The starting design is an antibody Fv that sits against the helices and a connecting loop of a four helix bundle protein from the Bacteroidota/Chlorobiota group. Every statement about binding here is a prediction drawn from a modeled interface, so structures and outcomes alike are computed, not measured.

Target sequence: MHKVENLKIWTKSIALTKAVYLLIASLPKDEKFGLTSQIKRSAVSIPSNIAEGAGRNSNKEFKHFLSIANGSNYELHTQLLLLIELNLIHEEKVQPIIEQCIEIQKMNYVFQQKL

Starting design: VH: EVQLVESGGGLVQPGGSLRLSCAASGFDLGDYKMNWVRQAPGKGLEWVGEIKSRLSGGTTHYAESVKGRFTISRDDSKNSLYLQMNSLKTEDTAVYYCARLGALEIDENGEYYGVDPWGQGTTVTVSS VL: DIVMTQTPLSLSVTPGQPASISCKSSQSLVVPGDYIALNWVLQKPGQSPQRLIYEASKRASGVPDRFSGSGSGTDFTLKISRVEAEDVGVYYCMQNYDLYTFGQGTKLEIK

Co-folded model of the target and the binder:
Amino acid sequence: MHKVENLKIWTKSIALTKAVYLLIASLPKDEKFGLTSQIKRSAVSIPSNIAEGAGRNSNKEFKHFLSIANGSNYELHTQLLLLIELNLIHEEKVQPIIEQCIEIQKMNYVFQQKL
Amino acid sequence: EVQLVESGGGLVQPGGSLRLSCAASGFDLGDYKMNWVRQAPGKGLEWVGEIKSRLSGGTTHYAESVKGRFTISRDDSKNSLYLQMNSLKTEDTAVYYCARLGALEIDENGEYYGVDPWGQGTTVTVSS
Amino acid sequence: DIVMTQTPLSLSVTPGQPASISCKSSQSLVVPGDYIALNWVLQKPGQSPQRLIYEASKRASGVPDRFSGSGSGTDFTLKISRVEAEDVGVYYCMQNYDLYTFGQGTKLEIK
């Protein structure tokens, strides 16, 4: 069992989730897009699955939940690209969050290889 | 640490060609939008062009002053950015920088802070 | 193309005195959602450029609080409350609304 507060991928994914919520708060309220709801779900899933994996008693289970977290990360990454492509948010504001997604994707992959 | 190092500058005659390189270390260059910026002797900064990240389709855009003559490309296996310059003019004489323009990072509270990696520049002189 | 015009192009300041640099854009740099696509960049002698201000008024990491940016729409200002010897260099405004364009630069010198 691992302490999540000692995992950089978890700490960075919490910061990523905060940044995502701040980013989409500037969007007009429009339930018809559905994209806002999907973005929130994907962002929250990343640190949630890291934490769940860390609470398990085997590295095999931890690796499984880390792979689920990275799947959610790639989903979030794609949804953030859609914000740019649909001209909903200026790329300057979105691009740093996408770069954070990529950093976490890579750190997660490397960490899984050590388990 | 993040580092960008340009090379390939030199003296070339008008109408000639030259290829600049920018070697990146400390990050995967294809994950980021990259830019070329130039500075003519005694003049200000001029944006030359960009190449978008791999996932954004790797598309390129150019300043009007170089469009059709300059081409930006990337080689992922060498983690390097290139600027191919054709039909060079004396007005193209400048120091050329590669840079990650708009490079911001996110802190523990989800707030942006600036990171601004630029290379040291490489000098191109177009002279008869 | 978005044209960025700076005034003055040269500024000579006594140490400890304030300085102010103006930048005008040919069109509004305000993007929906209150994002302002205006930056200030400093190039110190013999160095590569570095960003001082983003979103018109936000200081980049490590930039002293004597630097402040303001403005909206088409009119922007960079202020240095007390100029120090290390502040010499050329200051550029840069738009990132549509691609990138730099102003002509303002050379700041100590007299």

Binder residues carry H: or L: for the heavy or light chain, target residues have no prefix, and numbering runs sequentially along each chain.

On the heavy side, H:D28 and H:D31 form salt bridges with K106, as H:K33 and H:K52 do with E91. H:L55 rests on H77, while CDR-H3 lies across the helical surface around A19 and P96. The light chain gathers around H90 in the loop and nearby E92 and K93.

What does K to Y at position H:52, in CDR-H2, do to the starting design?

Predicted affinity decreases, so the starting design remains the current lead. H:K52 forms a salt bridge with E91, whereas the tyrosine variant cannot be placed reliably on the target. Removing a positive charge opposite the glutamate is the likely cost.

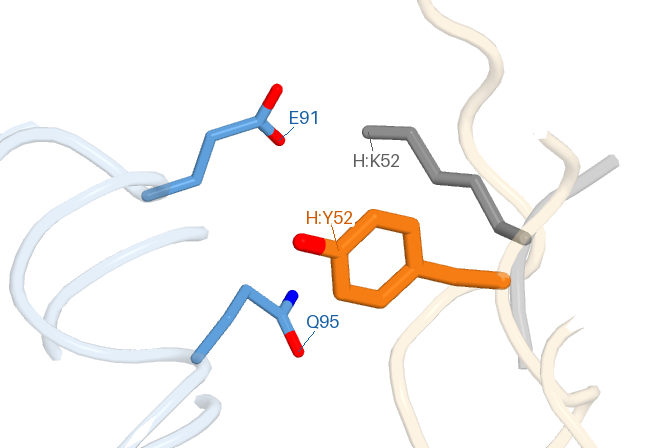
K to Y at position H:52 is shown near E91 and Q95, with the old side chain gray, the new one orange and target residues blue. Dashes in these pictures mark polar contacts in a single prediction; only those that persist from model to model count as bonds in the text.

How does Y to L at position L:35, in CDR-L1, fare?

The variant is expected to be a weaker binder and is set aside. L:Y35 lies against H90, E92 and K93. The leucine version yields no trustworthy pose, but a smaller aliphatic side chain probably cannot cover this patch as the broad ring does.

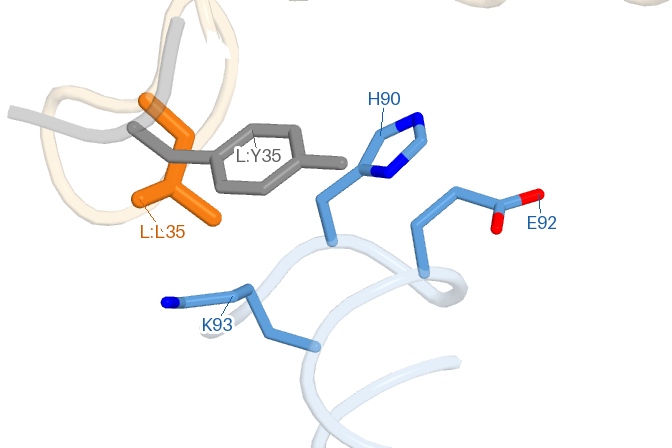
Y to L at position L:35 is shown with target H90, E92 and K93.

What follows from I to V at position H:106, in CDR-H3?

Predicted affinity increases, and this variant becomes the current lead. Isoleucine contacts A19, P96, I97 and Q100. Valine, one carbon smaller, stays against P96 and hydrogen bonds to Q100 through its backbone, while H:N109 gains a hydrogen bond to K18. Less bulk may let the loop settle where these polar contacts can form.

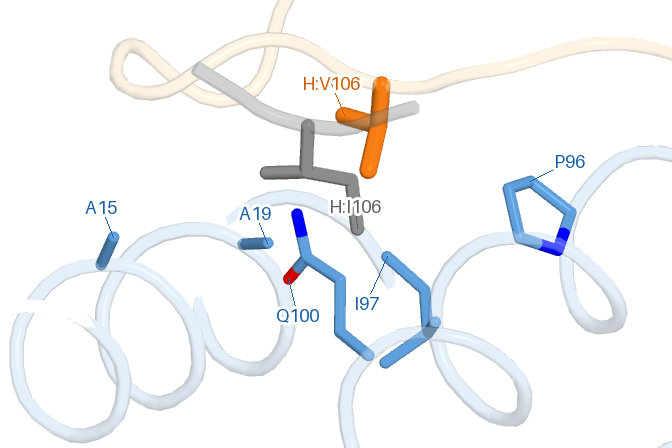
I to V at position H:106 appears among target A15, A19, P96, I97 and Q100.

Does Y to F at position H:112, also in CDR-H3, make a difference?

It is predicted to diminish binding, so tyrosine stays. H:Y112 presses against K93 and P96 and hydrogen bonds to the backbone of K93. With phenylalanine, the arrangement of the complex is uncertain. Since only the hydroxyl is missing, that hydrogen bond appears to matter.

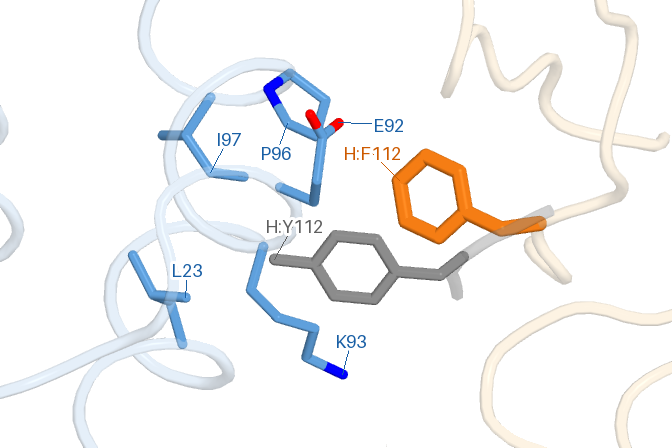
Y to F at position H:112 is laid onto the earlier design's pose, near target K93, P96 and I97.

What happens with N to E at position L:96, in CDR-L3?

The mutation is predicted to be harmful and is dropped. Both residues touch H90 and make a backbone hydrogen bond to it, but glutamate brings a negative charge close to E92, suggesting repulsion. Elsewhere, H:D31 loses its contact with I102, and H:N109 its hydrogen bond to K18.

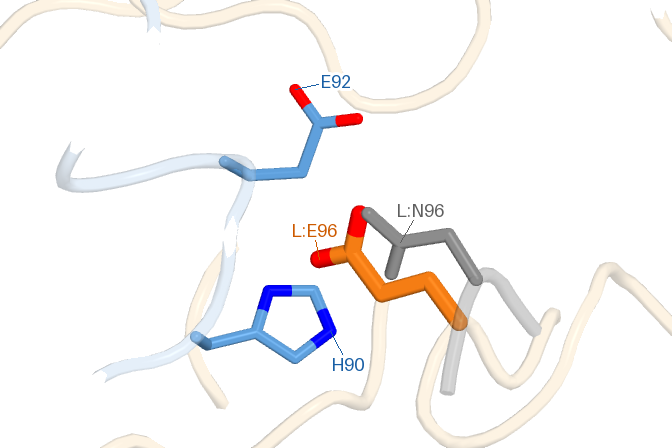
N to E at position L:96 is drawn beside target H90 and E92.

How does L to Y at position H:104, in CDR-H3, compare with the current lead?

Predicted affinity is about the same, and leucine is retained. Leucine only grazes P96 and E99, and tyrosine only grazes P96, so the ring finds little to hold. A new salt bridge from L:E55 to K93 and contact between L:N96 and E92 bring no clear net benefit.

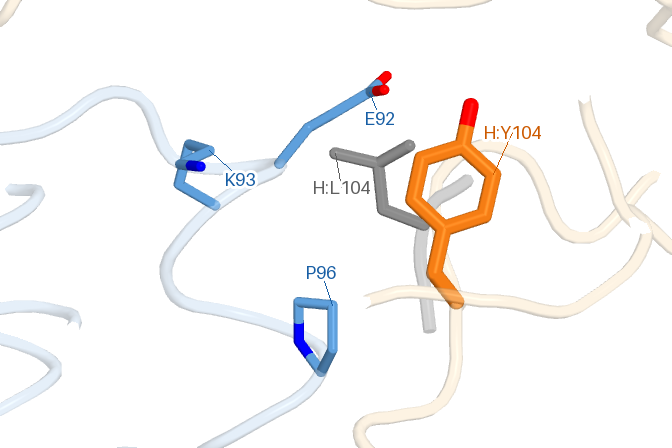
L to Y at position H:104 is shown with target E92, K93 and P96.

Back in the middle of CDR-H3, what does V to Y at position H:106 do?

This variant is expected to be a weaker binder, so valine is kept. Tyrosine lies against P96 and I97, but the backbone hydrogen bond to Q100 disappears, along with the bond between H:N109 and K18. Taken with the isoleucine comparison, this round suggests that the site prefers a compact side chain.

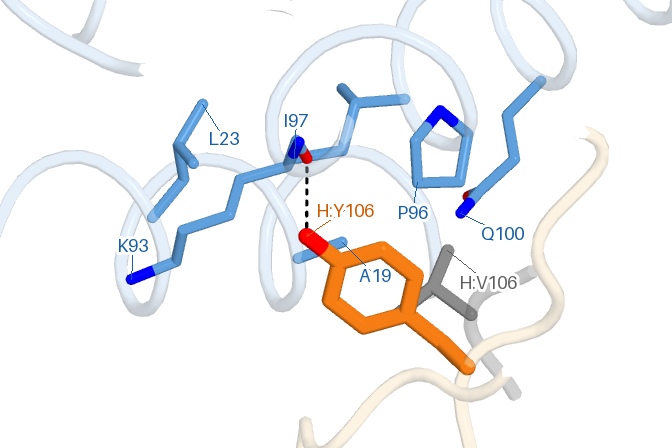
V to Y at position H:106 appears among target A19, L23, K93, P96, I97 and Q100.

What is the effect of N to D at position H:109, in the same loop?

It is predicted to be harmless but offers no gain, and the current lead stands. A hydrogen bond to K18 becomes a salt bridge with the same lysine. The added attraction may be offset by the cost of drawing charged groups away from water.

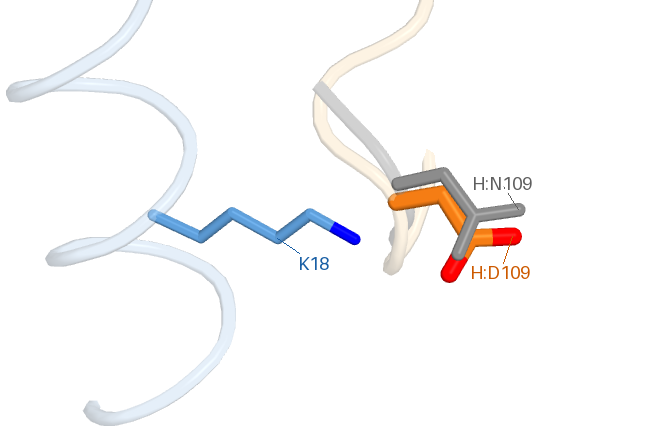
N to D at position H:109 is drawn with target K18.

How does the design respond to G to P at position H:102, early in CDR-H3?

Predicted affinity decreases sharply, and glycine stays. H:G102 just brushes E92, and the proline variant has no dependable pose, so contacts do not explain the drop. Proline restricts the backbone and may prevent a loop shape that glycine allows.

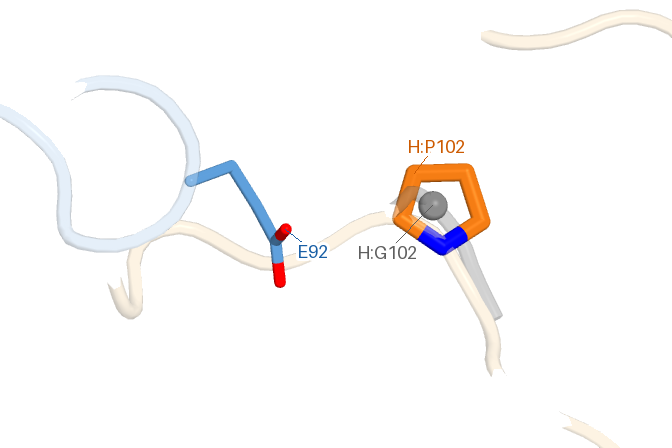
G to P at position H:102 is laid onto the earlier design's pose, beside target E92.

And what about G to K at position H:102?

It is predicted to be very harmful and is also discarded. Lysine might seem a natural partner for nearby E92, yet no convincing placement emerges. With such different replacements both faring badly, the position probably needs glycine's tiny size or backbone freedom.

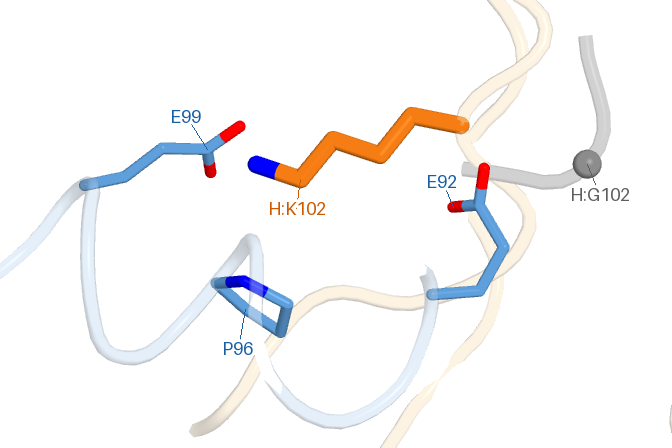
G to K at position H:102 is laid onto the earlier design's pose, with target E92, P96 and E99.

What comes of G to A at position L:33, in CDR-L1?

Predicted affinity is essentially unchanged, and the mutation is not carried forward. Alanine rests against S26, which glycine scarcely reaches. L:E55 gains a salt bridge with K93 while H:N109 loses its hydrogen bond to K18, so the changes may cancel.

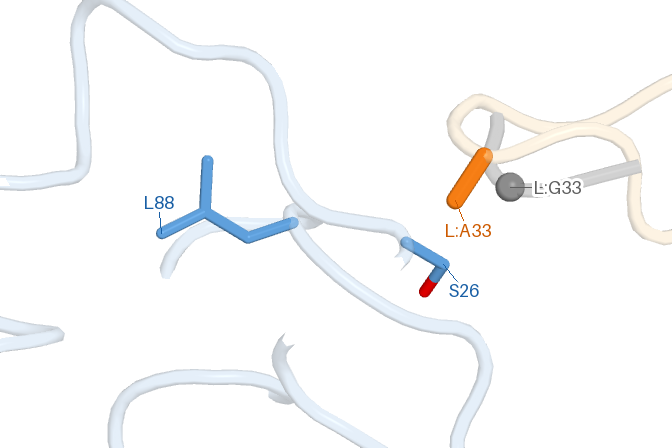
G to A at position L:33 is shown near target S26 and L88.

Where does L to F at position H:55, in CDR-H2, leave the design?

The mutation is predicted to boost binding and joins H:V106 in the current lead. Phenylalanine keeps leucine's contact with H77 and also reaches I102. The wider hydrophobic contact apparently outweighs both the approach of H:R54 to the like-charged K106 and the loss of the hydrogen bond from H:N109 to K18.

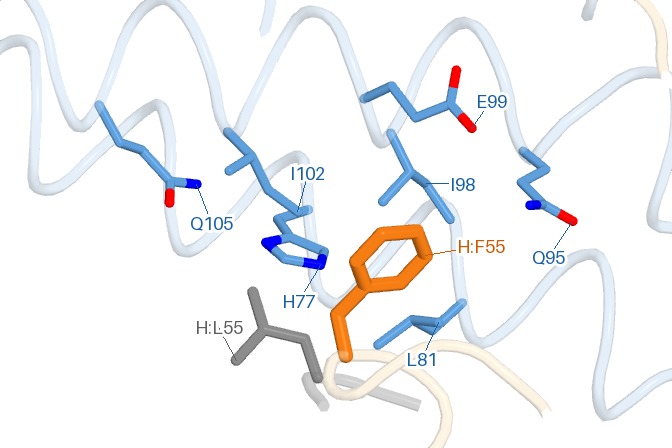
L to F at position H:55 appears with target residues including H77, L81 and I102.

What does G to N at position H:110, in CDR-H3, bring?

The variant is expected to be a much weaker binder and is rejected. Asparagine sits against L22, which glycine only skims, while H:L104 loses a contact with E92. These shifts hardly account for so large an effect, though adding a side chain here may strain the loop.

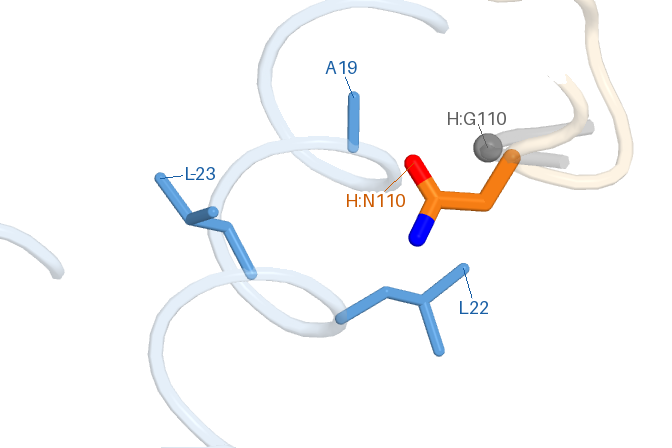
G to N at position H:110 is drawn with target A19, L22 and L23.

How does Y to N at position H:112 turn out?

Predicted affinity decreases steeply, leaving the current lead in place. The variant cannot be positioned with confidence. Asparagine can form hydrogen bonds, but it is probably too short to reach the K93 backbone and has no ring to lay against K93 and P96. Alongside the phenylalanine round, this suggests that both ring and hydroxyl contribute.

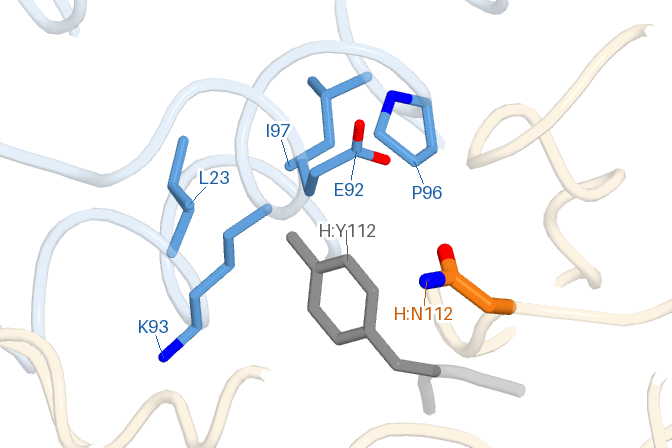
Y to N at position H:112 is shown with target L23, E92, K93, P96 and I97.

What results from V to A at position L:31, in CDR-L1?

It is predicted to be helpful and enters the current lead. Alanine touches H90 just as valine does, while neighboring L:P32 now meets N87 and I89, and H:V106 rests against Q100. H:L104 loses its contact with E92, but L:K58 is no longer close to the like-charged K93. The smaller side chain plausibly lets CDR-L1 fit more closely to the target's loop.

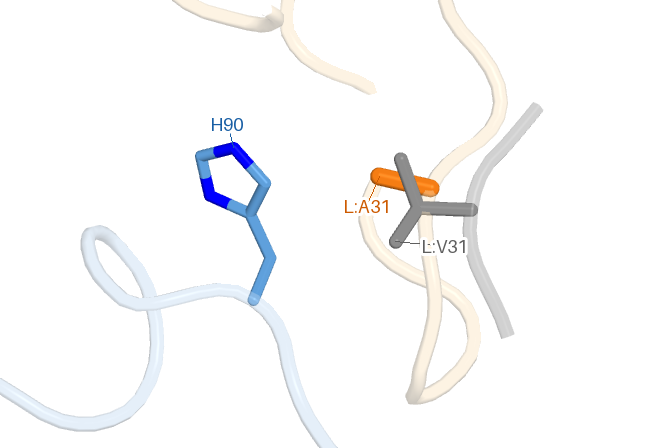
V to A at position L:31 is drawn beside target H90.

The best design overall combines I to V at position H:106, L to F at position H:55 and V to A at position L:31. It is expected to be a much stronger binder than the starting design, although confidence in its modeled interface is moderate.

Its sequence is: VH: EVQLVESGGGLVQPGGSLRLSCAASGFDLGDYKMNWVRQAPGKGLEWVGEIKSRFSGGTTHYAESVKGRFTISRDDSKNSLYLQMNSLKTEDTAVYYCARLGALEVDENGEYYGVDPWGQGTTVTVSS VL: DIVMTQTPLSLSVTPGQPASISCKSSQSLVAPGDYIALNWVLQKPGQSPQRLIYEASKRASGVPDRFSGSGSGTDFTLKISRVEAEDVGVYYCMQNYDLYTFGQGTKLEIK

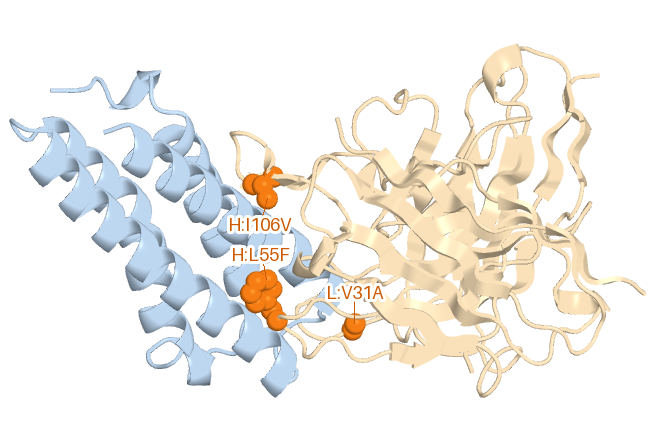
The whole final complex is shown with the target pale blue, the binder pale orange and the side chains that differ from the start as orange spheres.

Against this target, the predictions favor aromatic side chains on the broader patches: phenylalanine at H:55 over H77, L81 and I102, tyrosine at L:35 over H90, E92 and K93, and tyrosine at H:112 against P96 and bonded to the K93 backbone. They favor compact residues where loops approach closely, with valine at H:106 near A15, A19 and Q100, and alanine at L:31 beside H90. The preferred design also matches charges, setting H:K33 and H:K52 against E91, H:R100 against E99, and H:D28 and H:D31 against K106.

The predictions argue against removing the charge at H:52, placing an acid at L:96 near E92, enlarging H:106 or trimming the tyrosines at L:35 and H:112. They also strongly favor keeping glycine at H:102 and H:110, even though these residues make little contact with the target.